# Side-chain replacements in a minibinder for phosphoglycerate mutase

The target was a phosphoglycerate mutase from Deinococcus, or possibly one domain of it. Its site spanned helices, a short stretch of strand and several loops, mixing nonpolar patches with charged side chains. The binder was a 73-residue minibinder that presented two helices to this surface.

Target sequence: MTRTRHLIKHARPAPTPGVPAHHWPAHPHGLTGVPTLAARLNPTPGVVIRSEELKAEQTAAALARTLGVPARRMLGLHEHLRYTVPCGTQTDFDARVAEFFAQPTRCVMGEESADLARARYHAAVTATMGAHPHPCVAVVAHGTVIRLLAAHLTGQNAHPLWRHLDFLGHLTVPWPT

Starting design: SKEEKEEELENLIQYAERIKEQIEEAKEEYEEIKKSSSSNKEKLLKVLNFEIKNLTLALKHLKKKIKEFAEES

Predicted complex (target, then binder):
Amino acid sequence: MTRTRHLIKHARPAPTPGVPAHHWPAHPHGLTGVPTLAARLNPTPGVVIRSEELKAEQTAAALARTLGVPARRMLGLHEHLRYTVPCGTQTDFDARVAEFFAQPTRCVMGEESADLARARYHAAVTATMGAHPHPCVAVVAHGTVIRLLAAHLTGQNAHPLWRHLDFLGHLTVPWPT
Amino acid sequence: SKEEKEEELENLIQYAERIKEQIEEAKEEYEEIKKSSSSNKEKLLKVLNFEIKNLTLALKHLKKKIKEFAEES
């Protein structure tokens, strides 16, 4: 029986000085797009599962309220761990990202390699589908891990498809693949 | 710069403390799931164990950076 998972990027965050990105909330204005997102999710999810990060929690809560379904947390859905990546120019960031995708087995950016971040996220999404036996499950998480998993599932190179998944953007993927 | 270095060191320490909290949360959930009768138990425990291992590696990398940063002062 084929099921569906919607892989959803959290709403725009409200960065807080001195606070790691992991703890940033969703910006209130970033949540105004949730009703539009909800209308586009086809099939309609029976449950919203979210990462442990606050911005994902707040996005998932808004989405679950709009859809009239429960929201639940799954550990391991957090973003690529990159606490040590400095703020710099877009050019500097793009160079780090290129190296990250070019060397997926090595920890060349932040605290996780691309392969480890993908594998950890993939395992958590798989366990989510098993724990929540709805025909359709929405999973609210983060841009890098979503892109890594999508590339893995399609056999595509993640780097040439380095396009920002917009805040509240989503990918609809059959399960099992 | 002295102020910039001190702020960066404080940030790194704060990040390390947060990873420690994530590890503890995952360990607590591991023990909770271990006691449960969930049909998905085996997969959930595997995910939590993998999360703990991944976070532990991340913490190790961050602690090494903290040590190197502190020694440069």
């Amino acid at each position: 029986m084929t099921r569906t998972r919607h892989l959803i990027k959290h709403a725009r965050p409200a960065p807080t000085p001195g606070v790691p990105a992991h703890h940033w909330p969703a910006h209130p204005h970033g949540l105004t797009g949730v009703p539009t997102l909800a209308a586009r999710l086809n099939p309609t999810p029976g449950v919203v599962i979210r990462s442990e990060e606050l911005k994902a929690e707040q996005t998932a809560a808004a989405l679950a309220r709009t859809l009239g379904v429960p929201a639940r947390r799954m550990l391991g859905l957090h973003e690529h761990l990159r606490y040590t990546v400095p703020c710099g120019t877009q050019t500097d960031f793009d160079a780090r990202v290129a190296e990250f995708f070019a060397q997926p087995t090595r920890c060349v950016m932040g605290e996780e390699s691309a392969d480890l971040a993908r594998a950890r996220y993939h395992a958590a999404v798989t366990a989510t589908m098993g724990a929540h036996p709805h025909p359709c499950v929405a999973v609210v998480a983060h841009g890098t891990v979503i892109r890594l998993l999508a590339a893995h599932l399609t056999g595509q190179n993640a780097h040439p498809l380095w396009r920002h998944l917009d805040f509240l953007g989503h990918l609809t993927v059959p399960w099992p693949t | 710069s002295k102020e910039e270095k001190e702020e960066e060191l404080e940030n790194l320490i704060q990040y390390a403390e947060r990873i420690k909290e994530q590890i503890e949360e995952a360990k607590e959930e591991y023990e909770e799931i271990k006691k449960s009768s969930s049909s998905n138990k085996e997969k959930l425990l595997k995910v939590l164990n993998f999360e703990i291992k991944n976070l532990t590696l991340a913490l190790k990398h961050l602690k090494k950076k903290i040590k190197e940063f502190a020694e440069e002062s």

All structures and binding outcomes here were computed, and no affinity was measured. At each step, a script made replacements in the working design, the best found so far, and the variant was compared with it.

## Step 1: E29A and A58V

The replacements E29A and A58V were predicted to diminish binding sharply. Binder Glu29, on the first helix, had formed a salt bridge with target Arg73 and lain against target Leu75. Binder Ala58, on the second, had rested on target Glu111. The variant could not be placed reliably, leaving both lost charge pairing and valine's bulk as possible causes. The starting design remained the working design.

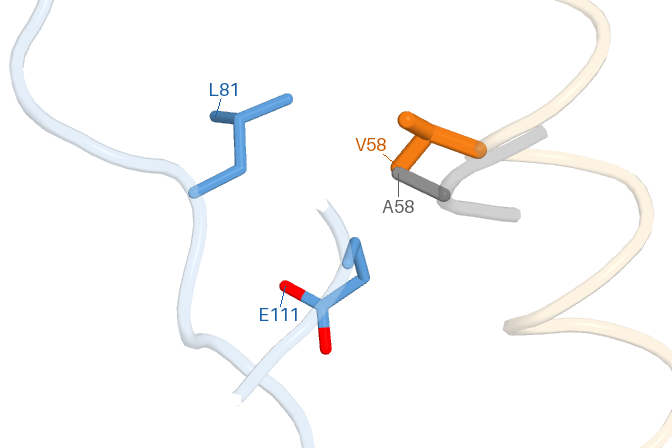
A58V near target Leu81 and Glu111, with the old side chain gray, the new one orange and target residues blue. In every panel, a dashed line is a polar contact in that particular model; the text goes by what most predictions agree on, which may be fewer bonds.

## Step 2: R18Y and A58V

With R18Y and A58V, binding was again predicted to diminish greatly, and neither was kept. On the first helix, binder position 18 exchanged target His23 for His22 and Tyr83. Binder Val58 reached target Leu81 as well as Glu111, but binder Glu25 left target Leu75 and binder His61 left target Cys107. The branched valine may have pushed the helices out of position.

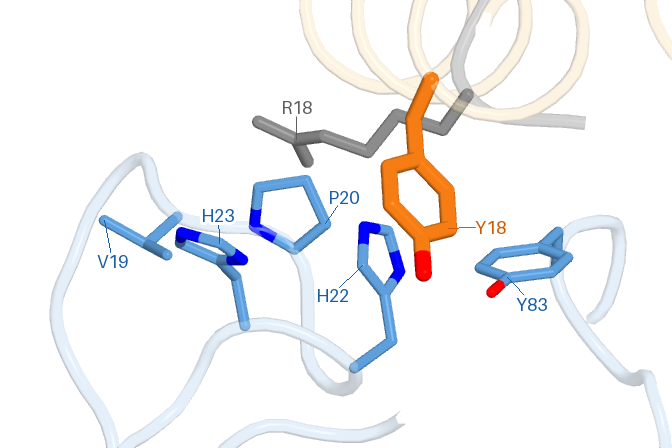
R18Y beside target Pro20, His22, His23 and Tyr83.

## Step 3: E51R and L62G

Pairing E51R with L62G was predicted to diminish binding severely. Binder Glu51, midway along the second helix, had hydrogen-bonded to target His78 despite the nearby negative charge of target Glu52. Binder Leu62 had only grazed target Thr84. Arginine could in principle relieve the repulsion, but it is much longer, and glycine tends to destabilize helices. No dependable complex emerged, and both were discarded.

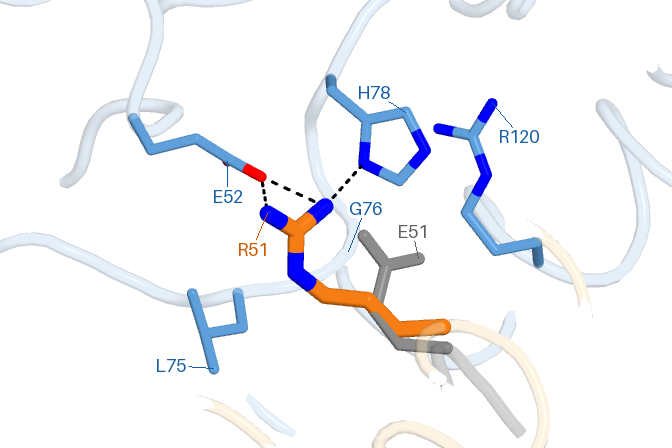
E51R among target Glu52, His78 and Arg120.

## Step 4: Y15R and E51V

A variant carrying Y15R and E51V was predicted to diminish binding and was set aside. Binder Tyr15, on the first helix, had lain against target Pro20 and Tyr83. Arginine kept Tyr83, bonded to its backbone and reached target His22, but gave up the proline. Binder Val51 touched target Gly76 and could not hydrogen-bond to His78. Removing the repulsive charge evidently did not make up for the other changes.

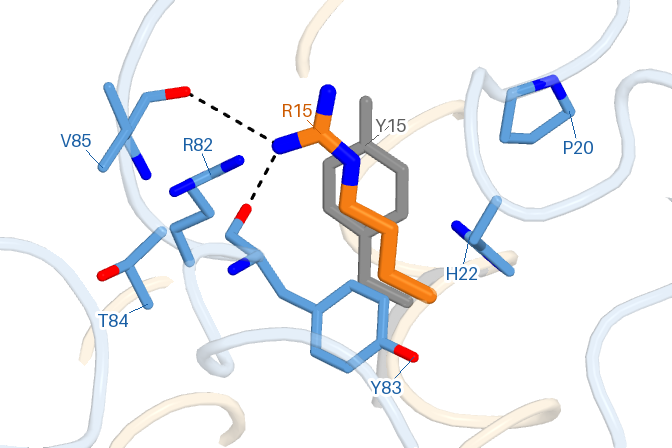
Y15R near target Pro20, His22 and Tyr83.

## Step 5: Q14A and Y15N

Predicted binding diminished steeply with Q14A and Y15N, so the working design stood. Binder Gln14 had brushed target Pro20, whereas alanine made no lasting contact. Binder Asn15 still met target Pro20 and Tyr83, although a small amide probably covers those rings less well than tyrosine does. Contacts also shifted on the second helix, where binder His61 lost target Cys107.

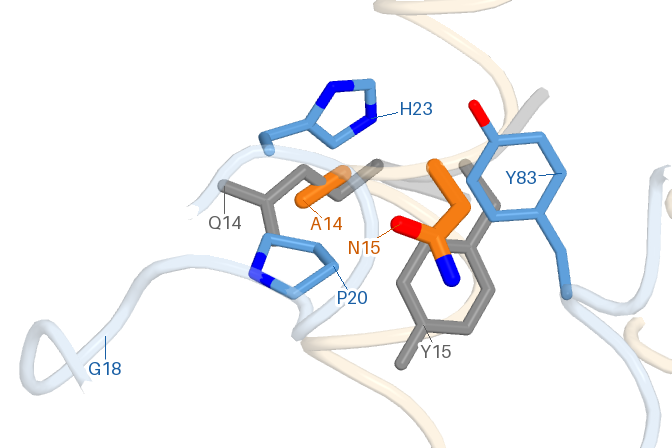
Y15N and Q14A near target Pro20 and Tyr83.

## Step 6: Q14N and A58Y

Q14N and A58Y together were predicted to diminish binding heavily and were dropped. Asparagine shortened binder Gln14 at the edge of target Pro20, while tyrosine put a large ring where binder Ala58 had met target Glu111. Crowding at 58 was plausible, though the variant's position was too uncertain to show it.

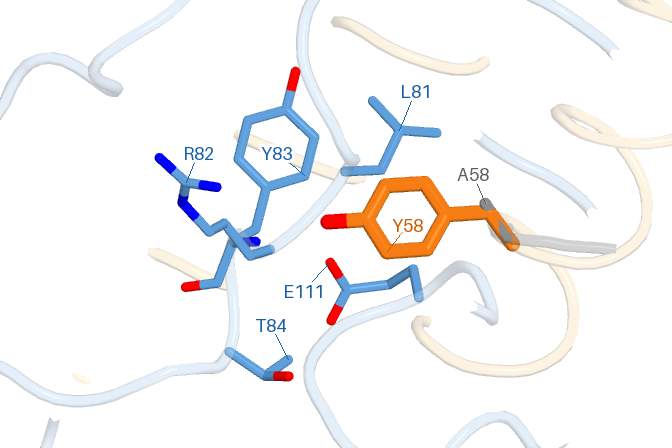
A58Y laid onto the earlier design's pose, near target Leu81, Tyr83 and Glu111.

## Step 7: E51R and L55I

The combination of E51R and L55I was also predicted to diminish binding greatly. Binder Leu55 had lightly touched target His78 and Leu81, and isoleucine moved its branch closer to the backbone. As in step 3, no reliable arrangement was found, and the variant was discarded. The shared arginine was the likelier cause, perhaps suiting target His78 and nearby Arg120 poorly.

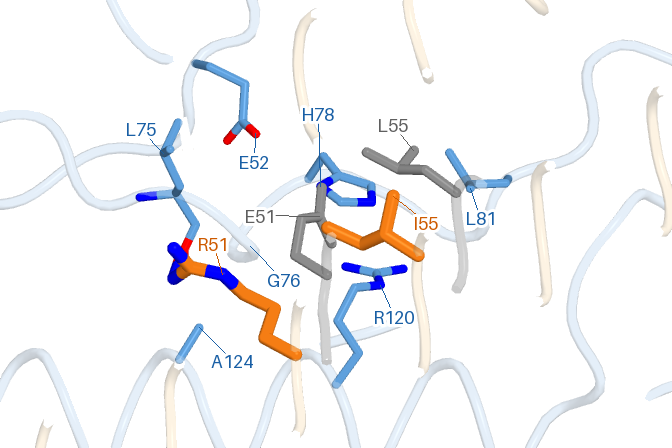
E51R and L55I near target Glu52, His78, Leu81 and Arg120.

## Step 8: K43D and F50L

K43D and F50L were predicted to boost binding, and both entered the working design. Early in the second helix, binder Lys43 had lacked a stable partner, whereas aspartate lay against target Ala127. Binder Leu50 kept phenylalanine's contact with target Arg120 but lost Ala119. Binder Asn54 now touched target Leu116 and hydrogen-bonded to its backbone, and binder Leu62 reached target Glu111. Smaller side chains may have let the helix settle better, although neither replacement was tested alone.

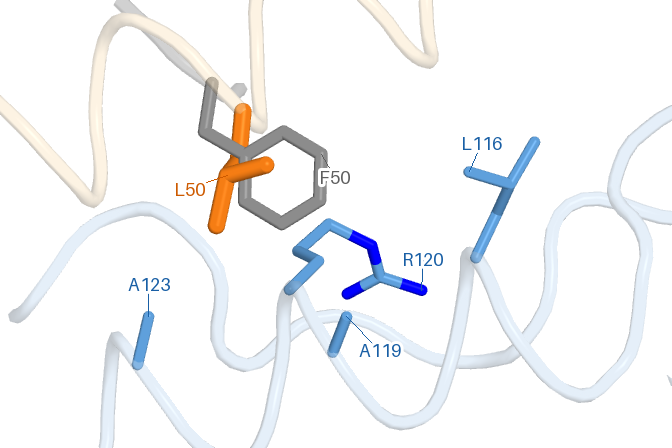
F50L against target Leu116, Ala119, Arg120 and Ala123.

## Step 9: Y15N and A58E

Introducing Y15N and A58E was predicted to diminish binding sharply, and neither was retained. The binder lost the ring that had met target Pro20 and Tyr83, and gained a carboxylate beside target Glu111. Poorer packing and charge repulsion were both reasonable suspects, but the complex could not be modelled with confidence.

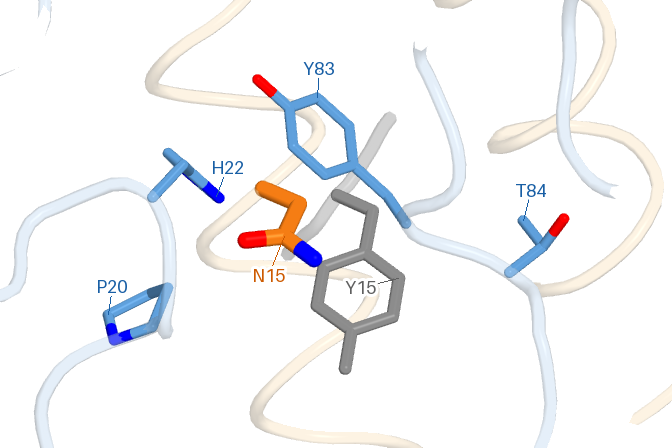
Y15N near target Pro20 and Tyr83.

## Step 10: V47A and A58E

For V47A with A58E, the prediction was greatly diminished binding, leaving the working design unchanged. Binder Val47 had covered target Ala123 and Ala124. Such small residues leave a flat helical face that alanine might fail to reach. With glutamate also at 58 and no trustworthy pose, the valine's own contribution remained unknown.

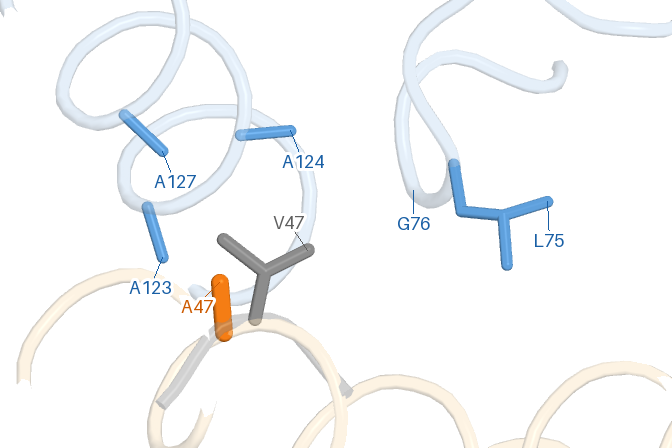
V47A laid onto the earlier design's pose, facing target Ala123, Ala124 and Ala127.

## Step 11: Q22M and A58E

Q22M alongside A58E was predicted to diminish binding severely and was not adopted. Binder Gln22, on the first helix, had hydrogen-bonded to target Tyr83, a role methionine fills poorly. Again the binder found no dependable position. Valine, tyrosine and glutamate at 58 had now all accompanied large losses, suggesting limited room rather than charge alone.

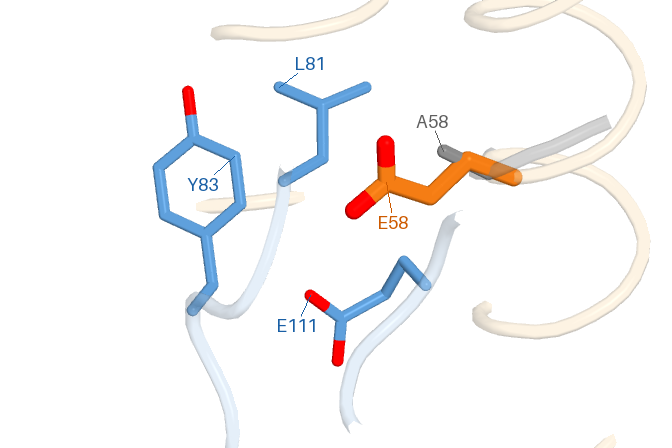
A58E laid onto the earlier design's pose, near target Leu81, Tyr83 and Glu111.

## Step 12: L12F and N54R

Binding was predicted to diminish greatly with L12F and N54R, which were both discarded. On the first helix, binder Phe12 made fuller contact with target Thr84 than leucine had. Binder Arg54 lay along target Leu116 and Arg120, but lacked asparagine's hydrogen bonds to target Glu112 and the Leu116 backbone. Losing these while bringing positive charges together may have outweighed the added packing.

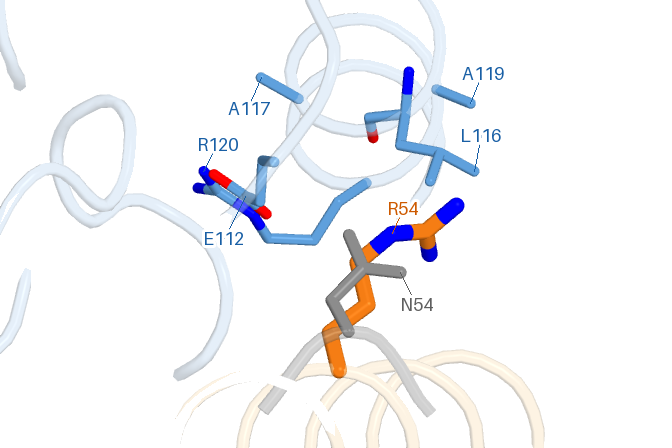
N54R among target Glu112, Leu116 and Arg120.

## Step 13: R18E and E51D

R18E and E51D were predicted to leave binding essentially unchanged, and the working design stayed. Binder Glu18 hydrogen-bonded to target His22 and His23, which arginine had only skimmed. Binder Asp51 preserved the bond to target His78, touched Arg120 and no longer crowded the charge of Glu52. These seemingly favorable contacts did not explain the absence of a gain.

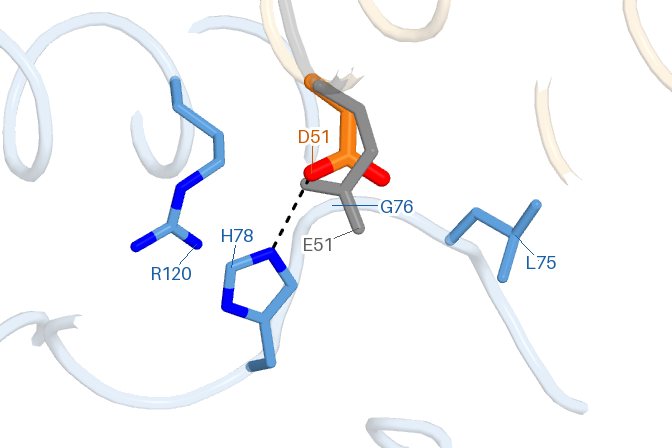
E51D near target Gly76, His78 and Arg120.

## Step 14: Q22D and L44D

The aspartate replacements Q22D and L44D were predicted to diminish binding steeply and were dropped. Binder Gln22 had bonded to target Tyr83, and binder Leu44, on the second helix, had rested on target Met74. The shorter side chain at 22 might not reach, and a charge against methionine would be costly to bury. Without a reliable structure, both ideas remained conjecture.

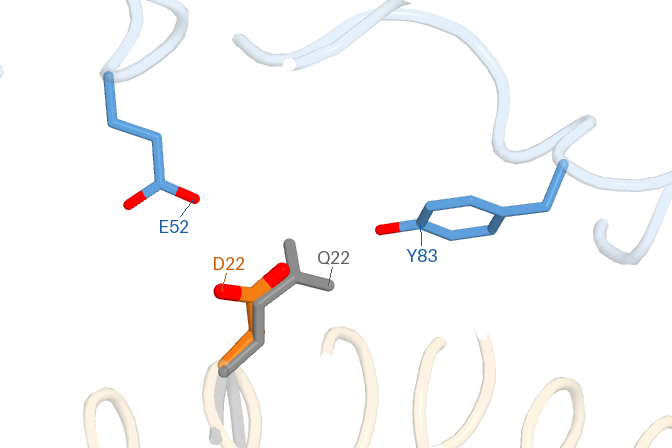
Q22D laid onto the earlier design's pose, near target Glu52 and Tyr83.

## Step 15: L12Y and L50D

L12Y with L50D was predicted to diminish binding, so neither went forward. Binder Tyr12 settled against target Thr84, but binder Asp50 lost leucine's contact with target Arg120 and formed no salt bridge. Binder Asp43 and Asn54 also lost target Ala127 and Leu116, respectively. Since phenylalanine and leucine had both packed there, position 50 appeared to need nonpolar surface more than an opposite charge.

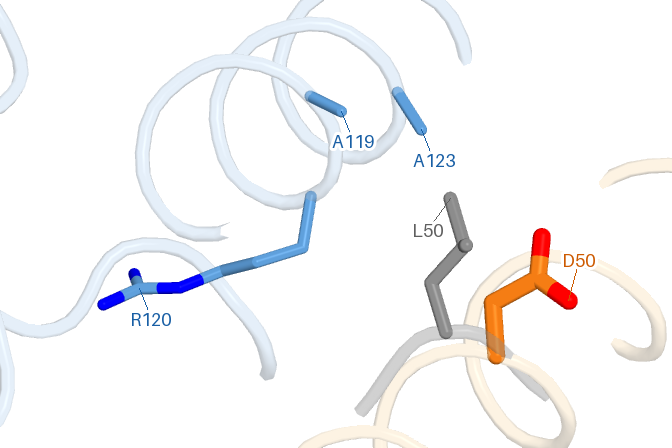
L50D opposite target Ala119, Arg120 and Ala123.

## Step 16: E25N and N54Q

Diminished binding was predicted for E25N and N54Q, and the working design was retained. Binder Glu25, on the first helix, had no steady partner in that model, and asparagine merely grazed target Leu75. Binder Gln54 touched target Leu116 but lost the hydrogen bonds to its backbone and to target Glu112. As with arginine, extra length probably misplaced the polar group.

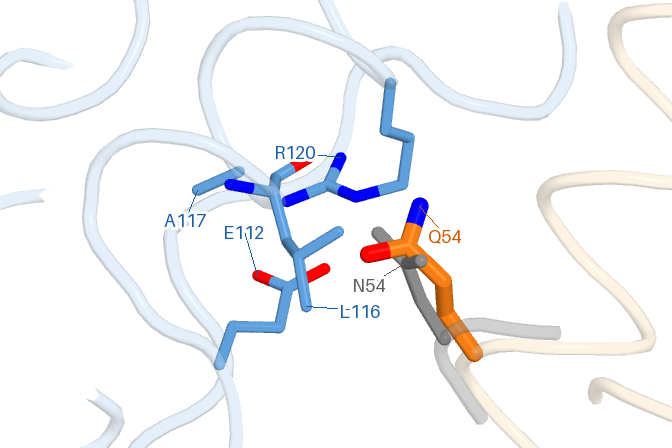
N54Q near target Glu112, Leu116 and Arg120.

## Step 17: R18Y and N40A

R18Y and N40A were predicted to boost binding, and both joined the working design. Binder Tyr18 packed against target His22, which arginine had scarcely touched. In the binder's loop, Ala40 gave up asparagine's hydrogen bond to the target Ala127 backbone but stayed against target Gly130 and Ala131. Binder Leu44 gained target Ala127, while binder Gln22 lost its bond to target Tyr83.

Closer nonpolar packing may have repaid the lost bonds, though the credit could not be divided. Tyrosine's presence here also pointed toward A58V as the source of the loss in step 2.

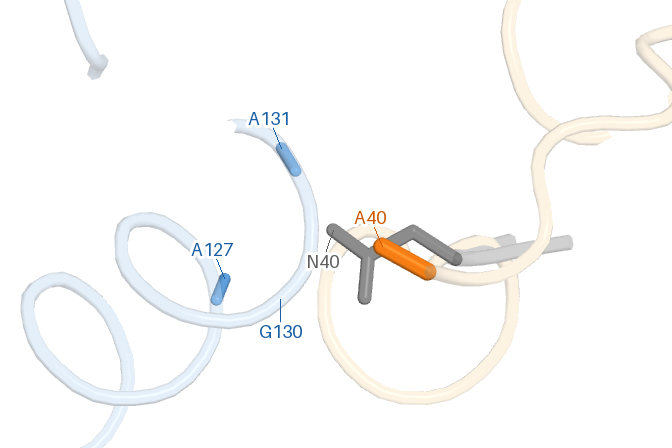
N40A against target Ala127, Gly130 and Ala131.

## Step 18: Y15N and A58E

Repeated on the new working design, Y15N and A58E were predicted to diminish binding sharply and were not kept. Binder Tyr15 had still met target Pro20 and Tyr83, and binder Ala58 still faced target Glu111. No confident placement resulted, suggesting that the gains elsewhere could not offset this pair.

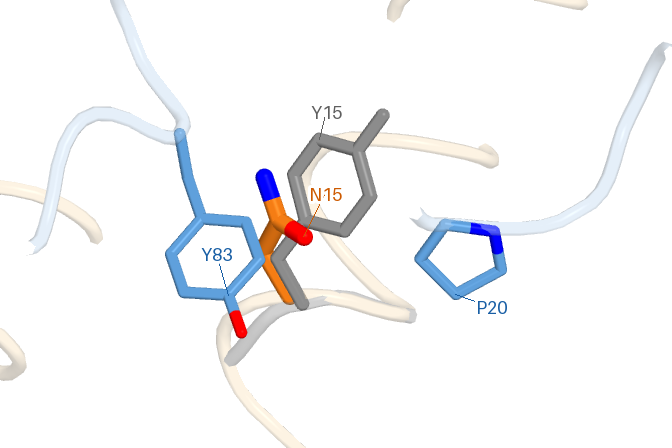
Y15N laid onto the earlier design's pose, beside target Pro20 and Tyr83.

## What the predictions favored

The best design was that of step 17, carrying R18Y, N40A, K43D and F50L. Its interface was modelled confidently, and the four replacements together were predicted to boost binding greatly over the start.

Final design: SKEEKEEELENLIQYAEYIKEQIEEAKEEYEEIKKSSSSAKEDLLKVLNLEIKNLTLALKHLKKKIKEFAEES

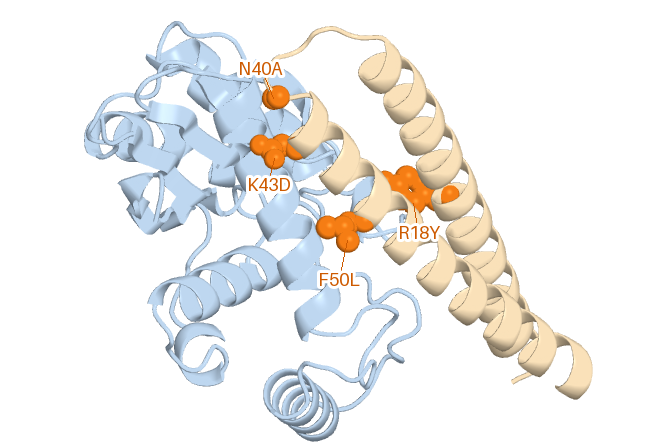
The whole final complex, with the target pale blue, the binder pale orange and side chains that differ from the start as orange spheres.

Because replacements came in pairs, preferences at single positions were inferences. On the binder's first helix, the predictions favored rings at 15 and 18: Tyr15 against target Pro20 and Tyr83, and Tyr18 against target His22. Binder Ile19 also met target Tyr83, while binder Glu25 and Glu29 formed salt bridges with target Arg73.

Toward the target's alanine-rich helix, the predictions favored compact side chains, namely binder Ala40, Asp43 and Val47. Binder leucines at 44, 48 and 50 supplied nonpolar surface for target Met74, Leu75 and Arg120, respectively. The polar contacts appeared to need an acid at binder position 51 for target His78, and a short amide at 54 for target Glu112 and the Leu116 backbone. Binder Ala58 sat against target Glu111, with binder His61 and Leu62 reaching target Cys107 and Thr84.

The predictions argued against anything larger than alanine at binder position 58, losing the ring at 15, arginine or valine at 51, longer side chains at 54, and aspartate in place of leucine at 44 or 50.